Target: 7,8-dihydroneopterin aldolase, MPLISRHVFVEGLKVEAAIGVYDYEHGRTQPLIIDADIRIGLHLIKGLKDTLNYEMVGNLARDLIARGHIKLVETLAEDLAEAVLALPQAEEVRIRISKPEALADAERSGCTVVMRK
Starting binder, an antibody Fv with heavy (H:) and light (L:) chains, each numbered straight through from its own first residue: VH: QVQLVESGPALVKPTQTLTLTCSFSGFSGDLKFVVASWIRQPPGKALEWLALIIAVRLNRYSSSLKTRLTISKDTSKSQVVLTMTNMDPVDTATYYCARLLIVNSDYLATLDLWGRGTLVTVSS VL: QPVLTQPPSASGTPGQRVTISCSGSSSNIGGNDVSWYQQVPGTAPKLLIYGDDERPSGVPDRFSGSKSATSASLAISGLQSEDEADYYCAASAPILGGSAVFGGGTKLTVL

In silico complex, binder last:
């Protein structure tokens, strides 16, 4: 039975970020929810170095956030996707970044980015 | 086969700004997803790491030199660029670019492909 | 700030086993993978060992690496004259600080 695809994922990753274009968003942080789905190579997995460590999603996200205020959630999503694709095993990534506090009548809103090598 | 070639060699005067380029050739992938690093070595001395770049907006600098360094990618030219301000004679060294391979969890010091190096001399 | 310490020199005769140490701390060596680089005088460094003990393609199996909680070691068995070079260990902090930390280097002389 052929393996068609292999994905490593993180769902519901909570981070705090200084993000947004409006005056009230500056000088403070707000919660973000990050979902990542990463297609990796179909090579034989024998150990940790042959797969992708999904902890890297959070690590890369926090490093991007630590650089200072981010204007657009789209920028963070695109930057995170680019950084994840620097991992050797990653072939394609879907990143969704949600702002749960952005709309009073919605649970969350945000941006989804799909990027491939 | 992938090759990295630093620009130069260079002769700069104290206080001037150094700009070095690292050209990637023989590369089948997109430079956008390549992690690159700069390292220097003063004559007769040890290797000193300077900077790395993972993504357009994700880079790191040596803590002692961070106010003087800027690293960037120019993917259209297949180049990684280092700028170092306020050069001083103590900055005389061979400067290397290298590819950094991220293995598993940390940005580990796995520099799997090195350029041949370029001599930068800072002299009045 | 953590510093990796190597002996400034080492020596051996052809056919012998030589070991080069790299001393650090649990925060740099114990918590991170260690890599080793060989630099023949006048040339760029070359990756010799990564992931503490892995050899890239083309590196002979007489080169081996190991580590403990606070130190790492490069061993060269069957020493040859072309092994005369400078050897550097490197490790990074577990936090994404971005820094590769190099040891001071060891000049290996083959007698």

Every structure and every binding outcome here is computed by a model; none has been measured.

## Round 1: H:103 and H:104

Two neighbours in CDR-H3 change together, H:V103Y and H:N104D. In the starting design, the baseline for now, H:Val103 has no lasting contact with the target, while H:Asn104 lightly touches target Leu48, Asn53 and Met56. If this double variant were made, would it lose grip on the target?

No, its grip is predicted to tighten, and both changes join the baseline. H:Tyr103 now packs against target Pro88, and H:Asp104 still only grazes Asn53 and Met56. H:Tyr107 gives up its packing on Met56 and Leu60. The new aromatic contact may outweigh that loss, though the pair can't be separated.

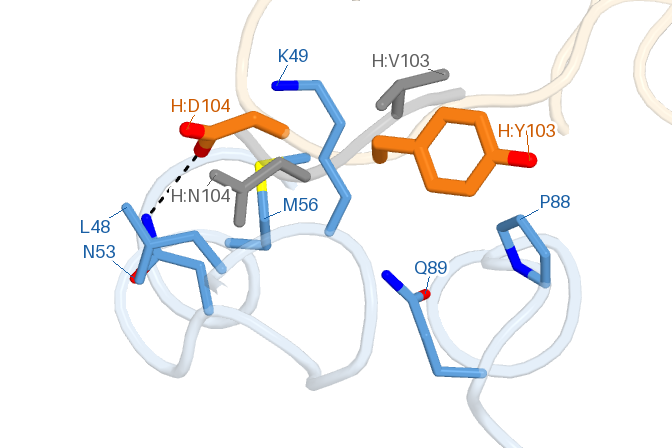
H:V103Y and H:N104D near target Lys49, Met56 and Pro88, with the old side chains in gray, the new ones in orange and the target's residues in blue. Dashes in these pictures mark polar contacts in a single prediction; the text follows the consensus of the predictions, so the two can differ.

## Round 2: H:104 again

H:D104L puts a greasy side chain where H:Asp104 lightly touches target Asn53 and Met56. Gain, loss or no change?

A large loss, by prediction, so H:Asp104 stays. Yet H:Leu104 packs on target Leu52, Leu87 and Gln89, its backbone hydrogen-bonds with the backbone of Asn53, and L:Leu96 picks up Leu60. The contacts don't explain the drop; more of them is not always better.

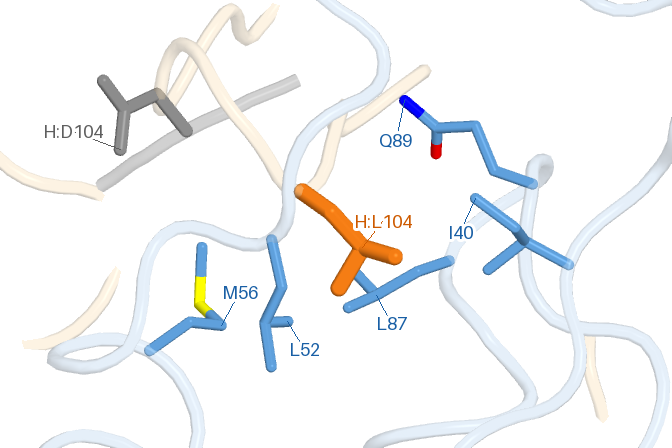
H:D104L beside target Leu52, Met56, Leu87 and Gln89, with the old binder laid onto the new pose.

## Round 3: H:107

H:Y107S trims a large aromatic side chain in CDR-H3 to a small polar one. In the baseline, H:Tyr107 has no steady contact with the target. Does the change improve complementarity at the interface?

No, predicted binding is about the same, and the baseline keeps its tyrosine. H:Ser107 makes no steady contact either, which probably accounts for the flat result.

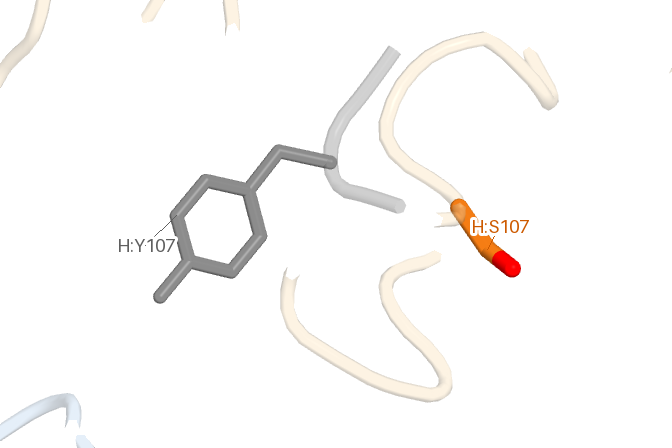
H:Y107S, with the old binder laid onto the new pose and no target residue close enough to draw.

## Round 4: H:55, H:103 and H:107

Three changes arrive together: H:A55S in CDR-H2, and H:Y103A and H:Y107K in CDR-H3. H:Ala55 packs on target Glu82 and Ala83, H:Tyr103 packs on Pro88, and H:Tyr107 touches nothing steadily. What is the impact on binding strength?

Predicted binding strength falls sharply, and the baseline stands. H:Ser55 keeps both of its neighbours, but H:Ala103 loses Pro88, H:Lys107 finds no partner, and H:Ile54 slips off Ala83. Losing the ring at H:103 is a plausible cause, though the three changes are not separated.

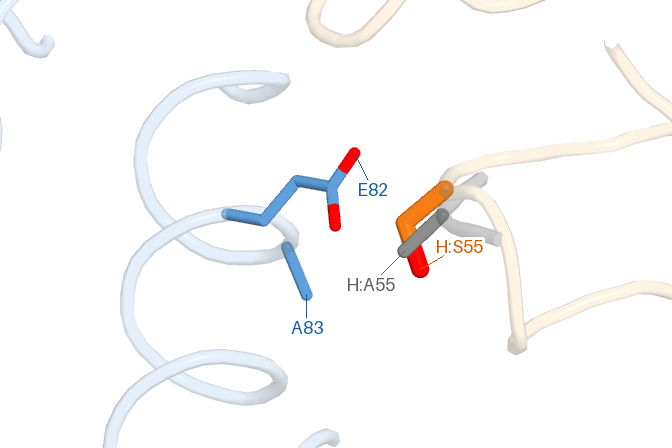
H:A55S in CDR-H2 facing target Glu82 and Ala83.

## Round 5: H:57, H:101 and L:33

Now H:R57Y, H:L101S and L:D33L. H:Arg57, in CDR-H2, packs on target Asp79 and forms a salt bridge with it, while its backbone hydrogen-bonds to Arg67. H:Leu101 packs on Pro88, and L:Asp33, in CDR-L1, lightly touches Lys49. Would you label this variant gain, loss or neutral?

Loss, and a large one in the prediction; nothing is carried forward. The model can't place this variant reliably, so its new contacts can't be read. Removing the positive charge that faces Asp79 may well contribute, but the bundle hides each change's share.

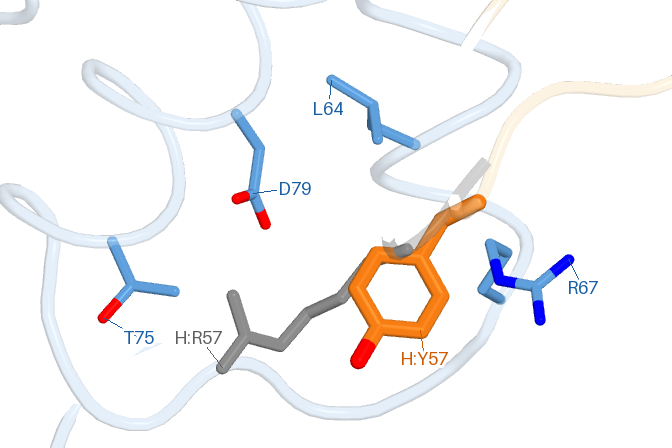
H:R57Y in CDR-H2 near target Arg67 and Asp79.

## Round 6: H:59

H:N59S shortens a polar side chain in CDR-H2. H:Asn59 hydrogen-bonds to target Arg67. If the H:N59S variant were made, would it lose grip on the target?

No, the model expects a tighter grip, and H:Ser59 enters the baseline. This happens even though the hydrogen bond disappears and the serine makes no steady contact. The contacts don't show why; they suggest only that this bond was not essential.

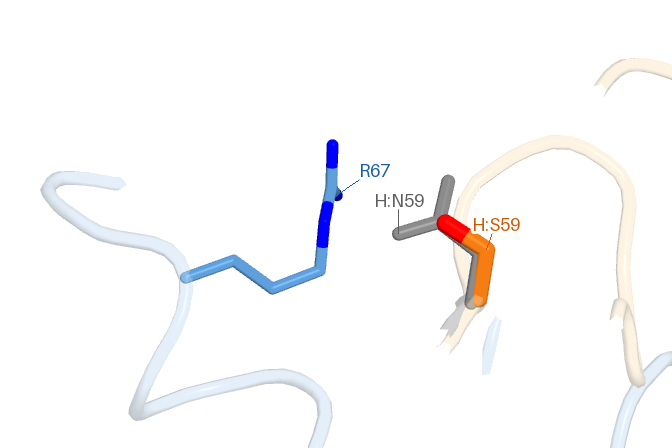
H:N59S in CDR-H2 beside target Arg67.

## Round 7: H:32, H:34 and L:92

H:K32R and H:V34I sit in CDR-H1, and L:S92I in CDR-L3. H:Lys32 packs on target Glu82; the other two residues have no steady contact. Gain, loss or no change from the three together?

A large predicted loss, so the baseline is untouched. H:Arg32 still packs on Glu82, and H:Ile34 and L:Ile92 still touch nothing steadily. The differences lie elsewhere: H:Ile102 gains Pro88, H:Ser105 hydrogen-bonds to the backbone of Leu48, and H:Asp106 to Asn53, while H:Ile54 loses Ala83, H:Leu101 loses Pro88 and H:Tyr103 loses Lys49. The lost packing may matter more than the new polar links, but no single change can be blamed.

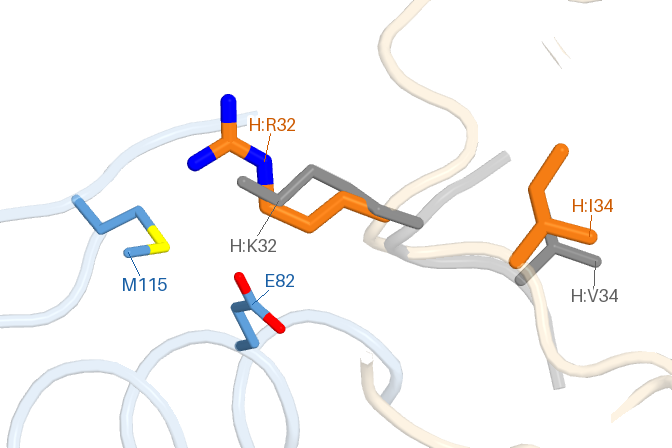
H:K32R and H:V34I in CDR-H1 near target Glu82 and Met115.

## Round 8: H:103 alone

H:Y103P changes one CDR-H3 residue. In the current baseline, H:Tyr103 packs on target Lys49 and Pro88. Does proline there improve complementarity?

No, predicted binding worsens greatly, and the tyrosine stays. H:Pro103 keeps neither contact. With nothing else changed, the likely reason is the loss of the broad aromatic side chain.

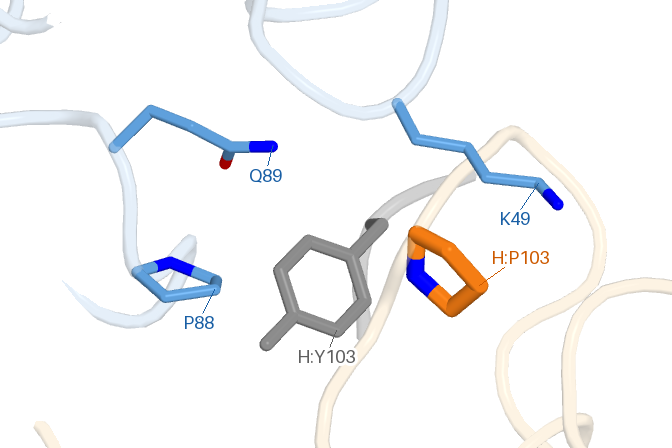
H:Y103P in CDR-H3 near target Lys49, Pro88 and Gln89.

## Round 9: H:103 and L:50

H:Y103F removes only the tyrosine's hydroxyl, and L:Y50N replaces a light-chain framework residue. H:Tyr103 packs on target Lys49 and Pro88; L:Tyr50 packs on Lys49. What is the impact on binding strength?

Predicted binding strength is essentially unaffected, and the baseline is kept. H:Phe103 holds both contacts, while L:Asn50 barely reaches Lys49. The ring at H:103 seems to matter more than its hydroxyl, unless two opposite effects cancel.

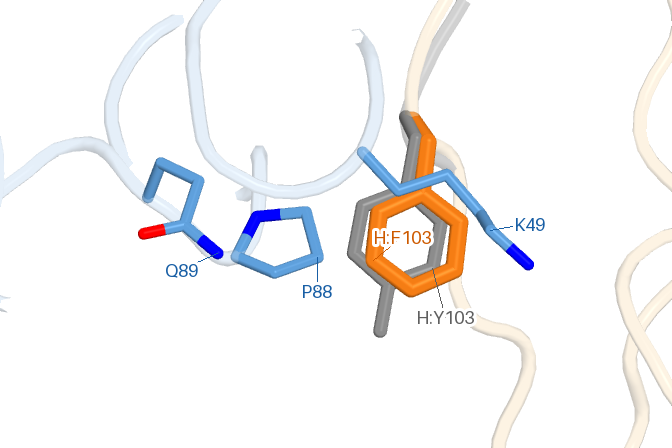
H:Y103F in CDR-H3 near target Lys49, Pro88 and Gln89.

## Round 10: H:33, H:57 and H:101

The changes are H:F33Y, H:R57K and H:L101D. H:Phe33, in CDR-H1, packs on target Glu82, Leu85, Met115 and Lys117. H:Arg57 bridges to Asp79, with its backbone bonded to Arg67, and H:Leu101 packs on Pro88. Gain, loss or neutral?

Loss, and the model puts it as large; the baseline holds. Most contacts survive: H:Tyr33 keeps all four neighbours, H:Lys57 keeps its salt bridge and backbone bond, and H:Asp101 still packs on Pro88. However, H:Lys57 also crowds the like-charged Arg67, and H:Ile54 loses Ala83. A charge at H:101 against nonpolar Pro88 is one possible culprit among the three.

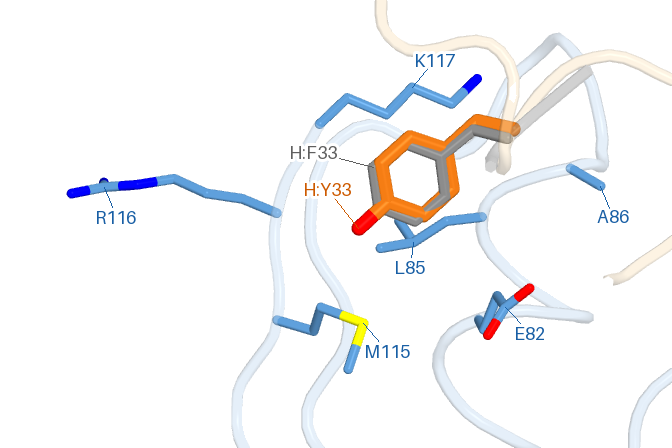
H:F33Y in CDR-H1 among target Glu82, Leu85, Met115 and Lys117.

## Round 11: H:108

H:L108D places a negative charge late in CDR-H3, where H:Leu108 only brushes target Lys49. If this variant were made, would its grip loosen?

Yes, and by a wide margin in the prediction, so H:Leu108 remains. H:Asp108 does form a salt bridge with Lys49, as does H:Asp104, and H:Ile102 gains Pro88. But H:Leu101 loses Pro88 and H:Tyr103 loses Lys49. The added charge pairs apparently don't repay the lost packing.

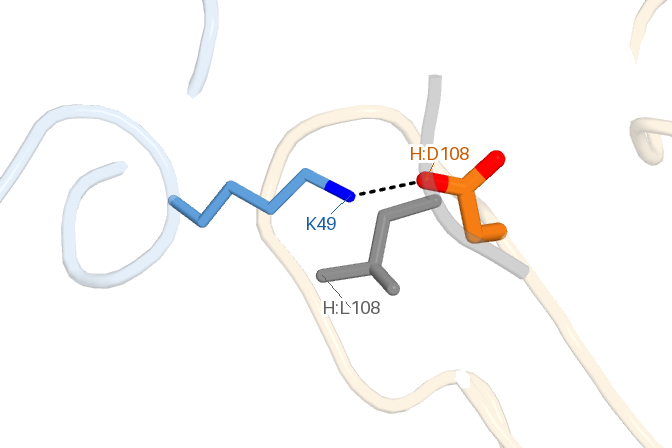
H:L108D in CDR-H3 facing target Lys49.

## Round 12: H:32, H:60 and H:101

H:K32R returns, joined by H:R60Y in CDR-H2 and H:L101V in CDR-H3. H:Lys32 packs on target Glu82, H:Arg60 forms a salt bridge with Asp63, and H:Leu101 packs on Pro88. Gain, loss or no change?

A gain, by prediction, and all three changes enter the baseline. H:Arg32 and H:Val101 keep their predecessors' contacts, while H:Tyr60 both hydrogen-bonds to and packs on Asp63. That mix of polar and aromatic character may help, but the credit is shared.

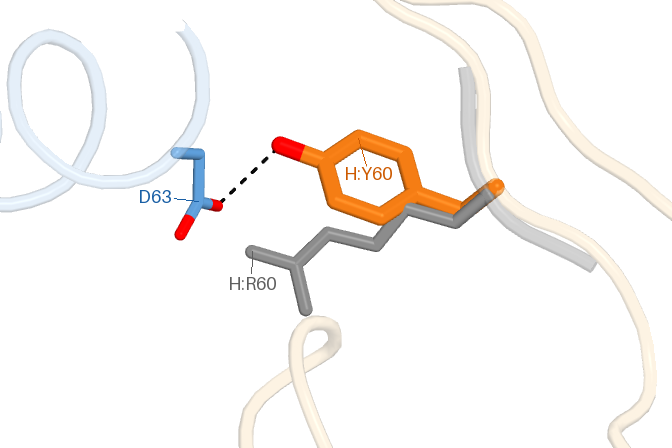
H:R60Y in CDR-H2 beside target Asp63.

## Round 13: H:35 and H:108

H:V35P alters CDR-H1 and H:L108Y alters CDR-H3. H:Val35 barely meets target Ala86, and H:Leu108 now has no steady contact. Do they improve complementarity together?

No, predicted binding is about the same, and neither is adopted. H:Pro35 packs on Ala86, while H:Tyr108 remains without a steady partner. One small added contact seems to count for little.

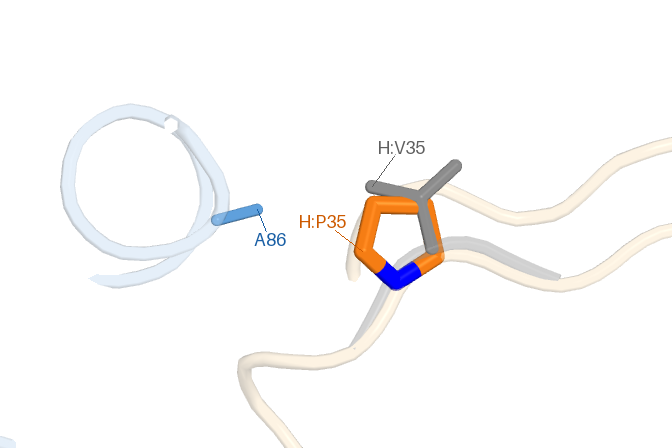
H:V35P in CDR-H1 near target Ala86, in the variant that also carries H:L108Y.

## Round 14: H:35 alone

H:V35P is now tried by itself, again starting from a valine that barely meets target Ala86. What is its impact on binding strength?

Predicted binding strength again stays about level, and the valine is kept. H:Pro35 packs on Ala86 as before. Both are modest nonpolar side chains, so little difference is unsurprising.

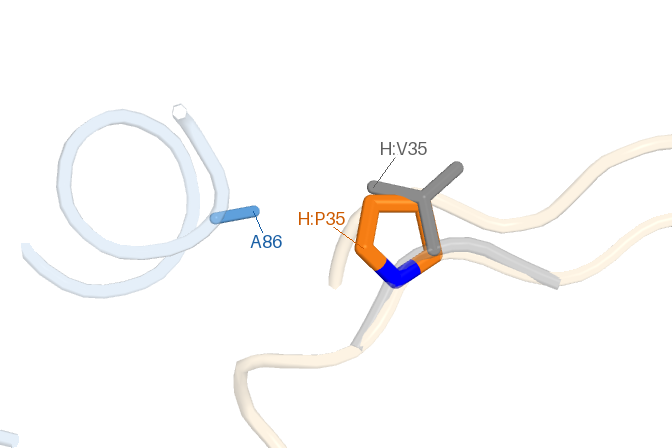
H:V35P as a single change, near target Ala86.

## Round 15: H:29 and H:56

H:G29V sits in CDR-H1 and H:V56K in CDR-H2. H:Gly29 has no steady contact; H:Val56 packs on target Glu82 and hydrogen-bonds to it through its backbone. Gain, loss or neutral?

Neutral, the model predicts, and the baseline is unchanged. H:Val29 still touches nothing steadily. H:Lys56 loses the packing but keeps the backbone bond, which may be why the swap is tolerated.

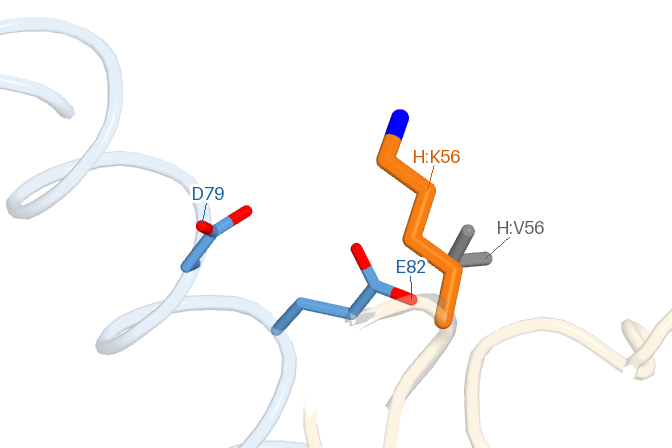
H:V56K in CDR-H2 near target Asp79 and Glu82.

## Round 16: H:103 and H:107

H:Y103L and H:Y107F both alter CDR-H3 tyrosines. In this baseline, H:Tyr103 packs on target Lys49 and H:Tyr107 on Met56. If this variant were made, would it lose grip?

Yes, its predicted grip loosens plainly, and both tyrosines stay. H:Phe107 keeps Met56 and adds Leu87, but H:Leu103 makes no steady contact. Losing the ring at H:103 fits the result, although two changes are involved.

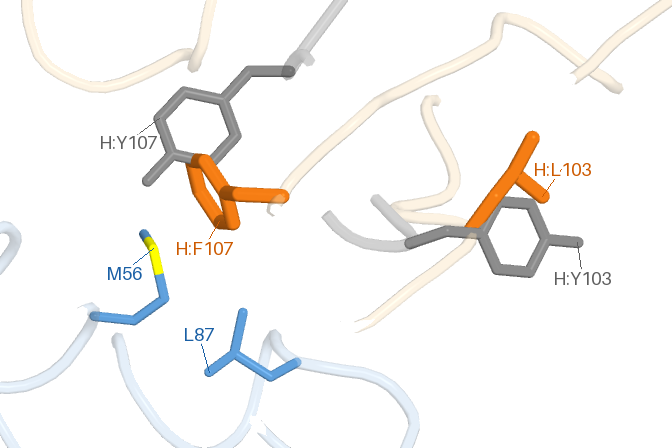
H:Y103L and H:Y107F near target Met56 and Leu87, with the old binder laid onto the new pose.

## The design that stands

The best design is the baseline set in round 12, predicted to bind far better than the start. It carries H:K32R, H:N59S, H:R60Y, H:L101V, H:V103Y and H:N104D: VH: QVQLVESGPALVKPTQTLTLTCSFSGFSGDLRFVVASWIRQPPGKALEWLALIIAVRLSYYSSSLKTRLTISKDTSKSQVVLTMTNMDPVDTATYYCARLVIYDSDYLATLDLWGRGTLVTVSS VL: QPVLTQPPSASGTPGQRVTISCSGSSSNIGGNDVSWYQQVPGTAPKLLIYGDDERPSGVPDRFSGSKSATSASLAISGLQSEDEADYYCAASAPILGGSAVFGGGTKLTVL

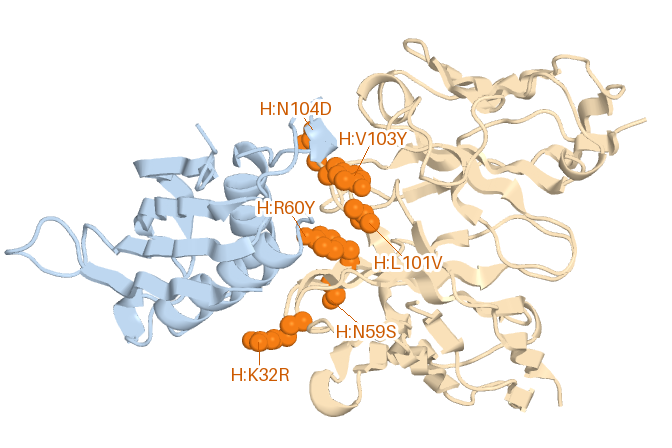
The whole final complex, with the target in pale blue, the binder in pale orange and the changed side chains as orange spheres.

## What this target wants from a binder

The predictions favor a heavy chain that does most of the work. Their clearest request is an aromatic side chain at H:103, near target Lys49 and Pro88: proline alone fails badly, alanine and leucine sit in losing combinations, and phenylalanine appears tolerated. At H:104, keep aspartate rather than leucine. At H:108, avoid aspartate, even though it finds a salt bridge.

In CDR-H2, serine is favored over asparagine at H:59. Tyrosine suits H:60, opposite Asp63, and arginine at H:57 answers Asp79, but both lessons rest on combined changes. So does the preference for leucine or valine over serine or aspartate at H:101, beside Pro88. H:32 wants a positive charge near Glu82; whether arginine beats lysine is unsettled.

H:Phe33 covers Leu85 and Met115, and H:Ile54 reaches Ala83. Neither is tested alone, so keeping them is simply the cautious choice. H:35 and H:56 look forgiving.

Above all, avoid judging a change by contacts gained: a new salt bridge or greasy patch can accompany a large predicted loss.